A binder for the thiol-disulfide isomerase from Bacillales faced a mixed chemical problem. The site combined exposed leucine and methionine side chains with a glutamate, a tyrosine and a stretch of loop backbone, so nonpolar surface had to be covered without depriving polar groups of partners.

Target sequence: MNIKYYSRPGCGLCEEGIELLKIVQEDVPFTIEEINIETDDSLHERFMLMIPVVEKNGEIVQYGLLDYVTLLEGLAIEEG

Starting minibinder, 68 residues: GGHMSSKERKKELERELNRRFQEIMDDIVRRAAEIKAGDRKAWEEIMKEYDEMVENYEAAKEAILALN

Folding the sequences together gives this model.
């Protein structure tokens, strides 16, 4: 399972979110594709006030204020 | 039974904090999607709201983590 993590340099919530996501990764197998939204104008426009965004298979699992339980439940559902 | 560890209580408080601030963030995102390109004043105002929300969230989260 590959997930996309939309962020940008200097985003404090993004720095916290990636650390949290790596902790969830200890319990649920997935790979993380980190995407810097500043590299694409359409991504920047979509996500600049939403980051960090955790996306699985085109659907947003959680954005903004990420928490362990929501991420664990959202990413573990793929196994069900 | 009814006893919760300090760690479990902090997690409950963080979840409640995240829910409350996420509602604020959802509103900001919704309003930002309606801002027209070139509307500098509206964009500056909403970016300021976003920054203040993040600052307030971080301060509240740190206060929760500092609880005994």
């Amino acid at each position: 399972m590959n997930i996309k993590y939309y962020s940008r340099p200097g985003c404090g919530l993004c720095e916290e979110g990636i650390e949290l996501l790596k902790i969830v990764q200890e319990d649920v197998p997935f790979t993380i594709e980190e995407i810097n939204i500043e590299t694409d104008d359409s991504l920047h426009e979509r996500f600049m006030l939403m980051i960090p965004v955790v996306e699985k298979n085109g659907e947003i699992v959680q954005y903004g204020l990420l928490d362990y339980v929501t991420l664990l439940e959202g990413l573990a559902i793929e196994e069900g | 039974g009814g006893h919760m560890s300090s760690k479990e209580r902090k997690k409950e408080l963080e979840r409640e904090l995240n829910r409350r601030f996420q509602e604020i963030m959802d509103d900001i995102v919704r309003r930002a999607a309606e801002i027209k390109a070139g509307d500098r004043k509206a964009w500056e105002e909403i970016m300021k709201e976003y920054d203040e929300m993040v600052e307030n969230y971080e301060a509240a989260k740190e206060a929760i983590l500092a609880l005994n």

The binder's first helix lay along target M50 and Y63 through L66, while its second met target L13, E16, M48 and L49. All structures and binding effects were computed, not measured. Each trial made a substitution in the working design, the best sequence up to that point.

## Trial 1: N18K

Carrying N18K, the binder was predicted to attach far more firmly. In the first helix, N18 had rested against target L65 and hydrogen-bonded to the backbone of L66. Lysine preserved both interactions and added a salt bridge to target E16, suggesting that its reach and positive charge suited the site. N18K entered the working design.

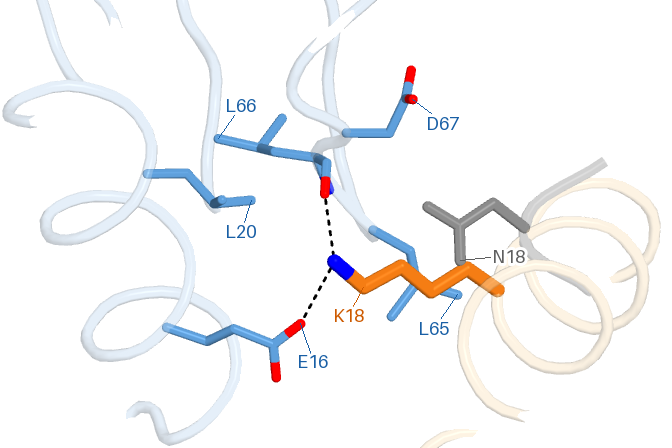
N18K, with the old side chain in gray, the new one in orange, and target E16, L20, L65, L66 and D67 in blue. Each close-up shows one of several predicted models, with close polar atoms joined by dashes; a bond that most other predictions lack is treated as absent in the text.

## Trial 2: M25F

With M25F, binding was expected to be comparable. Phenylalanine covered target M50, Y63 and G64 from the first helix, just as methionine had. The ring apparently offered no advantage over the flexible chain, and M25 stayed.

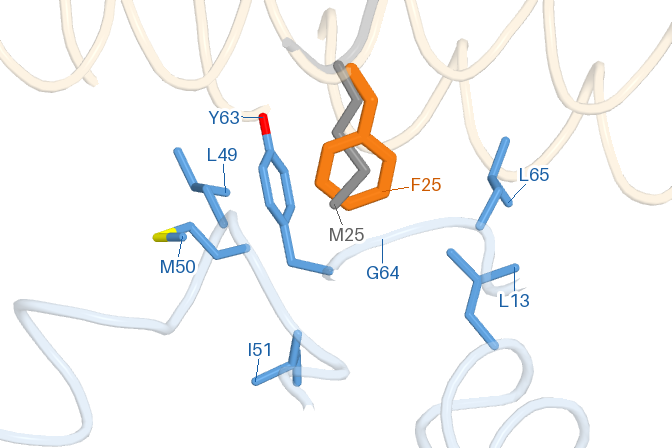
M25F among target residues including M50, Y63 and G64.

## Trial 3: Y57M

Variant Y57M showed a large loss of predicted affinity. In the second helix, Y57 had lain against target L13 and L65 while hydrogen-bonding to E16. Methionine retained only the nonpolar contacts. Binder K18 also lost its salt bridge, and binder Q22 a hydrogen bond to the target Y63 backbone, so tyrosine may have supported a wider polar network.

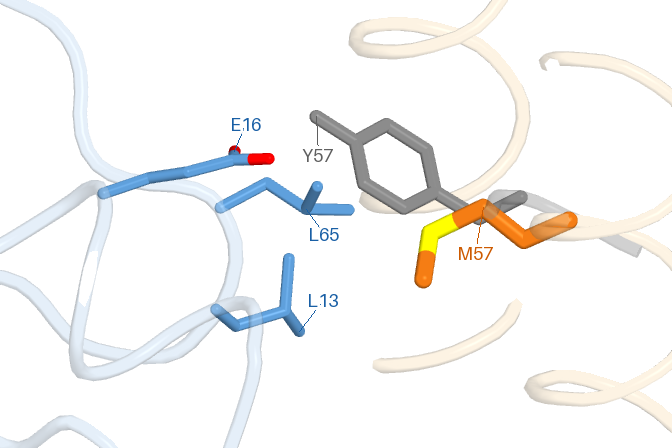
Y57M beside target L13, E16 and L65.

## Trial 4: Y57T

The binder carrying Y57T was predicted to hold much less firmly. Threonine was probably too short to replace either the ring or its distant hydroxyl, but the complex could not be modelled reliably, leaving the new contacts unknown. Y57 was retained.

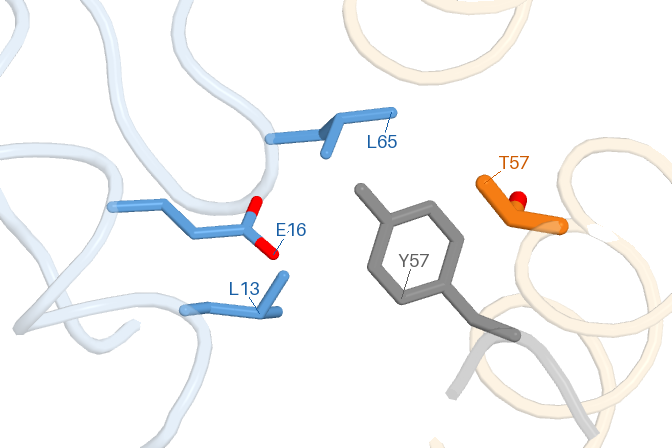
Y57T with target L13, E16 and L65.

## Trial 5: W43I

When W43I was made, computed binding remained about the same. The second-helix tryptophan had leaned on target L49, whereas isoleucine found no consistent partner. That contact appeared dispensable, although W43 remained in the working design.

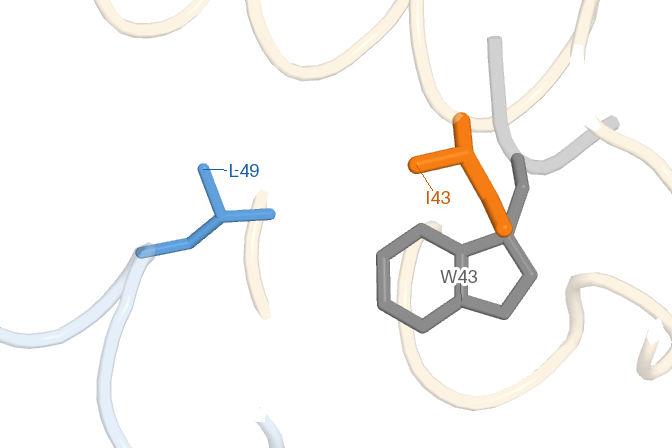
W43I near target L49.

## Trial 6: E58N

Variant E58N roughly matched the working design in predicted affinity. The second-helix glutamate had only grazed target G12 and L13, and asparagine made no lasting contact. Elsewhere, binder V29 reached target L49, while binder Q22 lost its bond to the target Y63 backbone. Removing the charge brought no evident benefit and was not adopted.

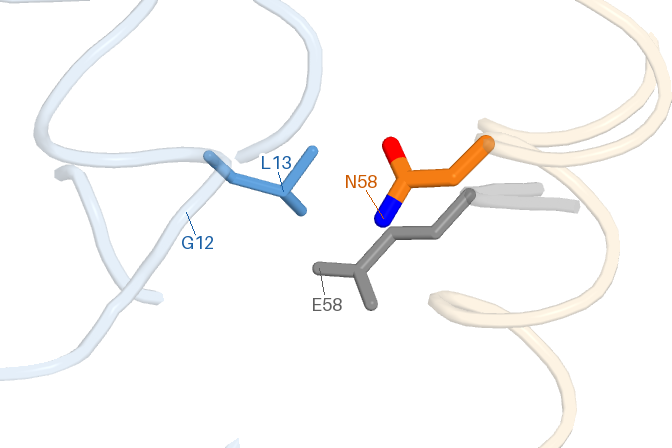
E58N near target G12 and L13.

## Trial 7: K18I

Carrying K18I, the binder was expected to attach less firmly. Isoleucine merely brushed target L65 and L66, and its hydrocarbon side chain could supply neither lysine's salt bridge nor its backbone hydrogen bond. Binder Y57 also lost its bond to target E16. These polar losses plausibly explained the decline, and K18 stayed.

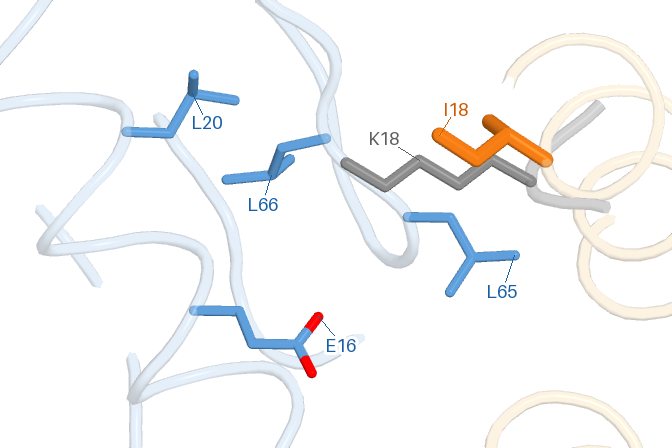
K18I with target E16, L20, L65 and L66.

## Trial 8: F21T

With F21T, binding was predicted to be better. Despite its size, the first-helix phenylalanine had made only marginal contact with target L65. Threonine settled against that leucine, and binder V29 gained contact with target L49, perhaps because less bulk let the helix seat more closely. F21T was carried forward with N18K.

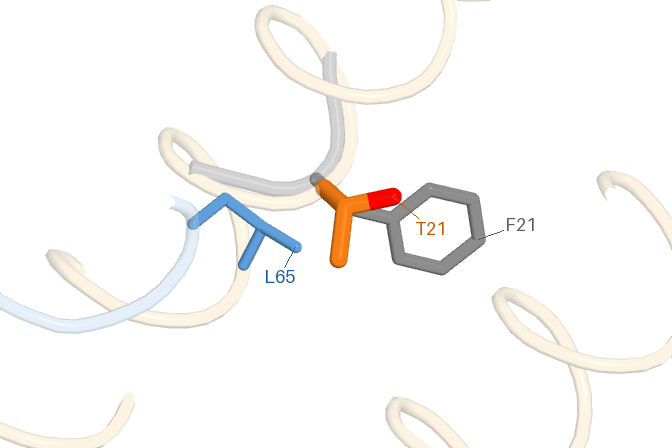
F21T beside target L65.

## Trial 9: Y57R

Variant Y57R suffered a large drop in predicted affinity. Arginine still met target L13 and L65, and replaced tyrosine's packing and hydrogen bond at E16 with a salt bridge. Binder K18, Q22 and I28 gained contacts with target D67, L65 and L49, respectively, while binder V29 lost L49. These contacts did not readily explain the drop, though a flexible, charged chain may have been a poor replacement for a rigid ring. Y57 stayed.

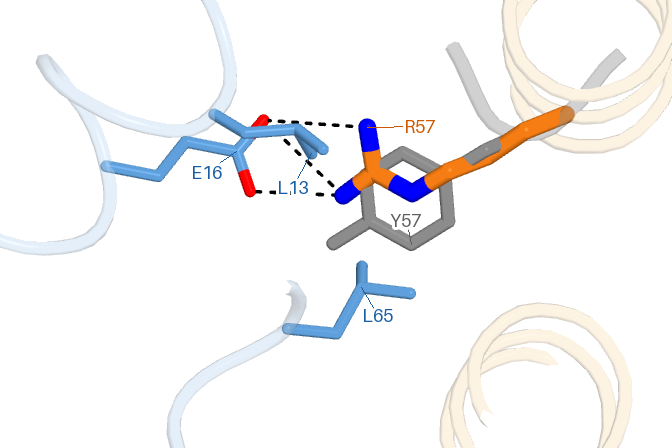
Y57R beside target L13, E16 and L65.

## Trial 10: M25V

The binder bearing M25V was predicted to hold less firmly. Valine kept methionine's contact with target Y63 but not those with M50 and G64, while binder I28 reached target L49. Branching close to the backbone may have fitted this position poorly. M25 was retained.

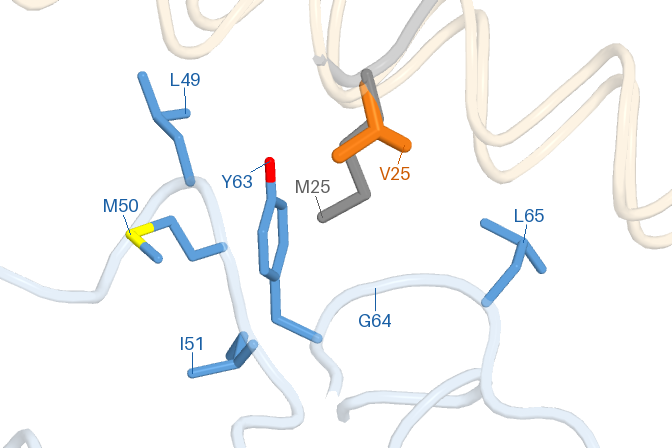
M25V with target residues including L49, M50, Y63 and G64.

## Trial 11: E58F

Once E58F was made, modelled binding improved. Glutamate had scarcely reached target G12, whereas phenylalanine lay against both G12 and L13. Glycine leaves a helix's backbone exposed, and together with the neighboring leucine it probably offered a suitable surface for a flat, nonpolar ring. E58F joined the working design.

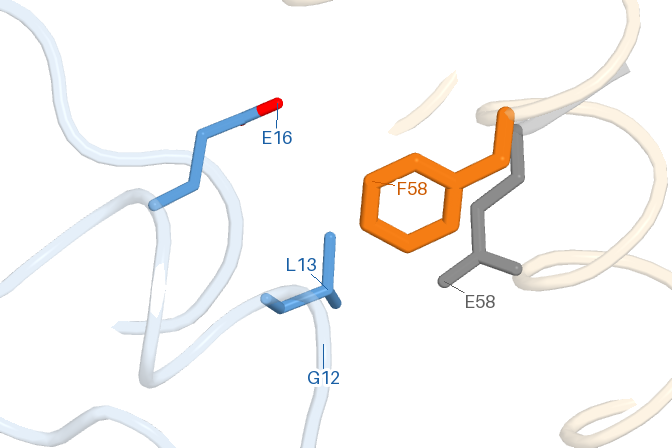
E58F beside target G12, L13 and E16.

## Trial 12: Q22E

For variant Q22E, predicted affinity fell sharply. The first-helix glutamine had hydrogen-bonded to the backbone of target L65, and glutamate touched that residue without forming the bond. A carboxylate cannot donate a hydrogen bond as an amide can, and is costly to shield from water, which offered a likely explanation.

The interface also shifted. Binder Y50 gained a bond to the target I51 backbone, binder F58 replaced Y57 in packing against target E16, and binder V29 and M47 lost target L49. Q22 stayed.

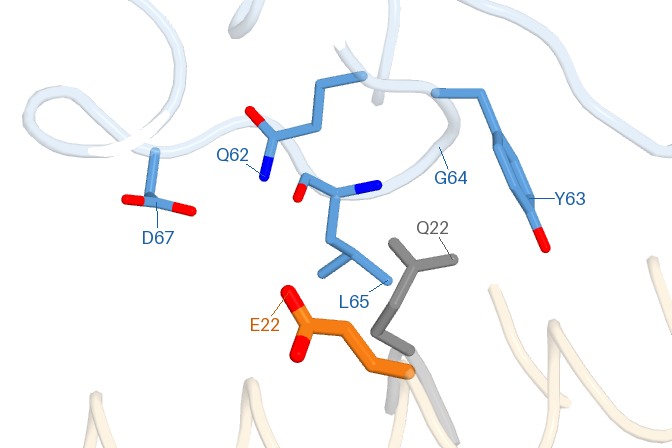
Q22E near target Q62, Y63, G64, L65 and D67.

## Trial 13: M25G

Carrying M25G, the binder was predicted to attach about as firmly as before. Glycine gave up methionine's contacts except for a faint one with target Y63. Binder V54 gained target L13, while binder M47 lost target L49. The contacts did not explain this tolerance, but it suggested that valine's penalty involved more than lost surface, although the working design had since changed. M25 was kept.

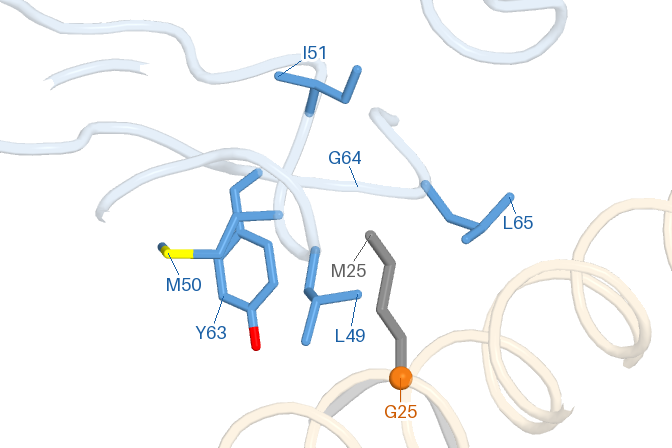
M25G with target residues including M50, Y63 and G64.

## Trial 14: Y50D

With Y50D, binding was expected to be similar. Aspartate maintained the second-helix tyrosine's contact with target L49, and binder I46 took over from M47 against that leucine. An aromatic ring seemed unnecessary here, but without a gain the substitution was set aside.

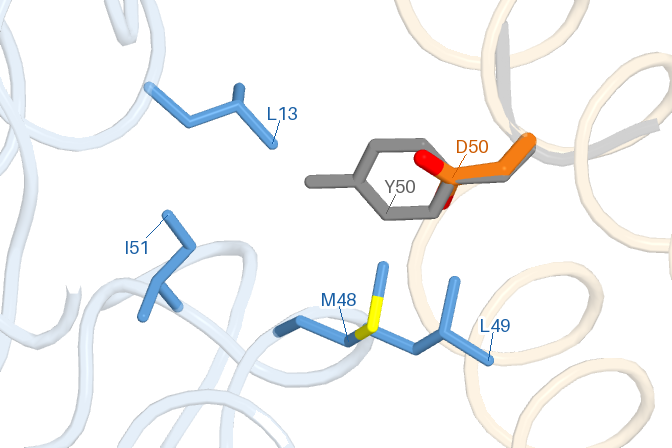
Y50D near target L13, M48, L49 and I51.

## Trial 15: E34A

Variant E34A left predicted affinity essentially unchanged. Neither glutamate nor alanine at this first-helix position engaged the target consistently, so the charge presumably mattered little. The working design kept E34.

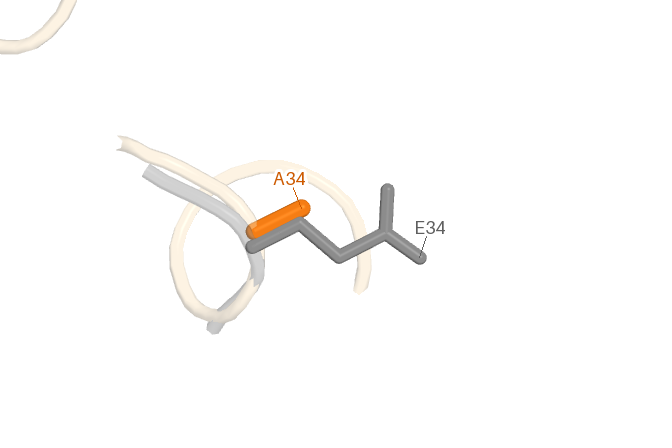
E34A, with no target residue close enough to be drawn.

## Trial 16: M47L

The binder carrying M47L was computed to hold with about equal firmness. Methionine had rested on target M48 and L49 from the second helix, and the shorter leucine only skimmed them. Close contact here apparently contributed little, and M47 stayed.

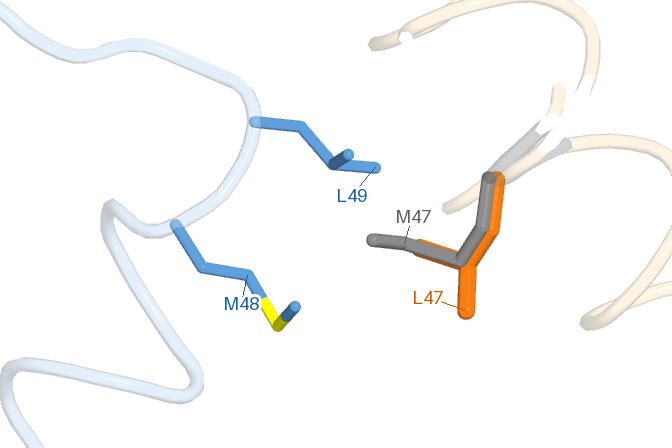
M47L beside target M48 and L49.

## Trial 17: F58L

When F58L was made, predicted binding was poorer. Leucine exchanged the ring's close fit against target G12 and L13 for glancing contacts with G12 and E16. Binder Y50 gained a bond to the target I51 backbone and binder V54 reached target L13, without making up the difference. Nonpolar character alone seemed insufficient, and F58 was retained.

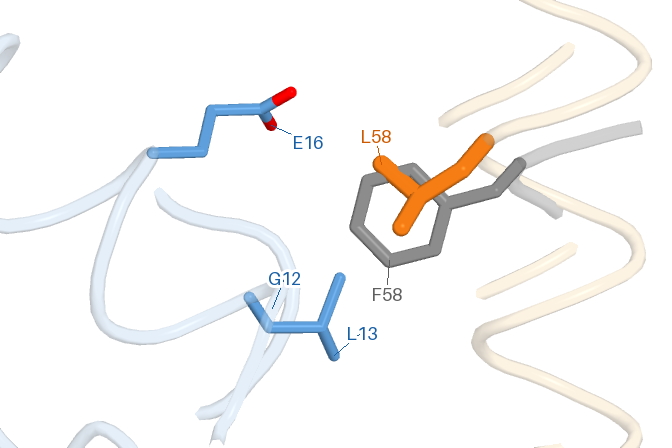
F58L beside target G12, L13 and E16.

## The resulting design

The best design was N18K/F21T/E58F, with a confidently modelled interface and far better predicted binding than the start.

Final sequence: GGHMSSKERKKELERELKRRTQEIMDDIVRRAAEIKAGDRKAWEEIMKEYDEMVENYFAAKEAILALN

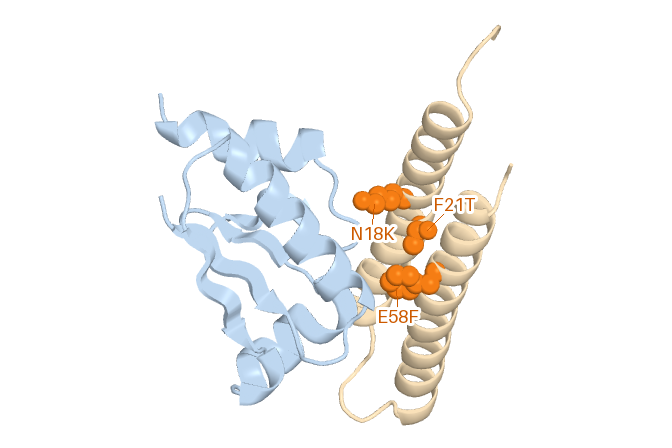
The final complex, with the target in pale blue, the binder in pale orange and the N18K/F21T/E58F side chains as orange spheres.

Along the target's loop, the predictions favored hydrogen-bond donors: binder K18 for the L66 backbone and binder Q22 for the L65 backbone, with a compact threonine at binder position 21. The K18 salt bridge was absent from the final model, so lysine's value could not be assigned to that pairing alone.

Against target G12, L13 and E16, they favored aromatic rings. Binder Y57 combined nonpolar contact with a hydrogen bond to target E16, and binder F58 covered target G12 and L13. Binder D26, V29 and K61 also contacted the target but were never varied, while positions 34, 43, 47 and 50 each tolerated the substitution tried.

The predictions argued against isoleucine at binder position 18, valine at 25 and leucine at 58. Most strongly, they favored keeping a neutral amide rather than an acid at 22, and tyrosine rather than methionine, threonine or arginine at 57.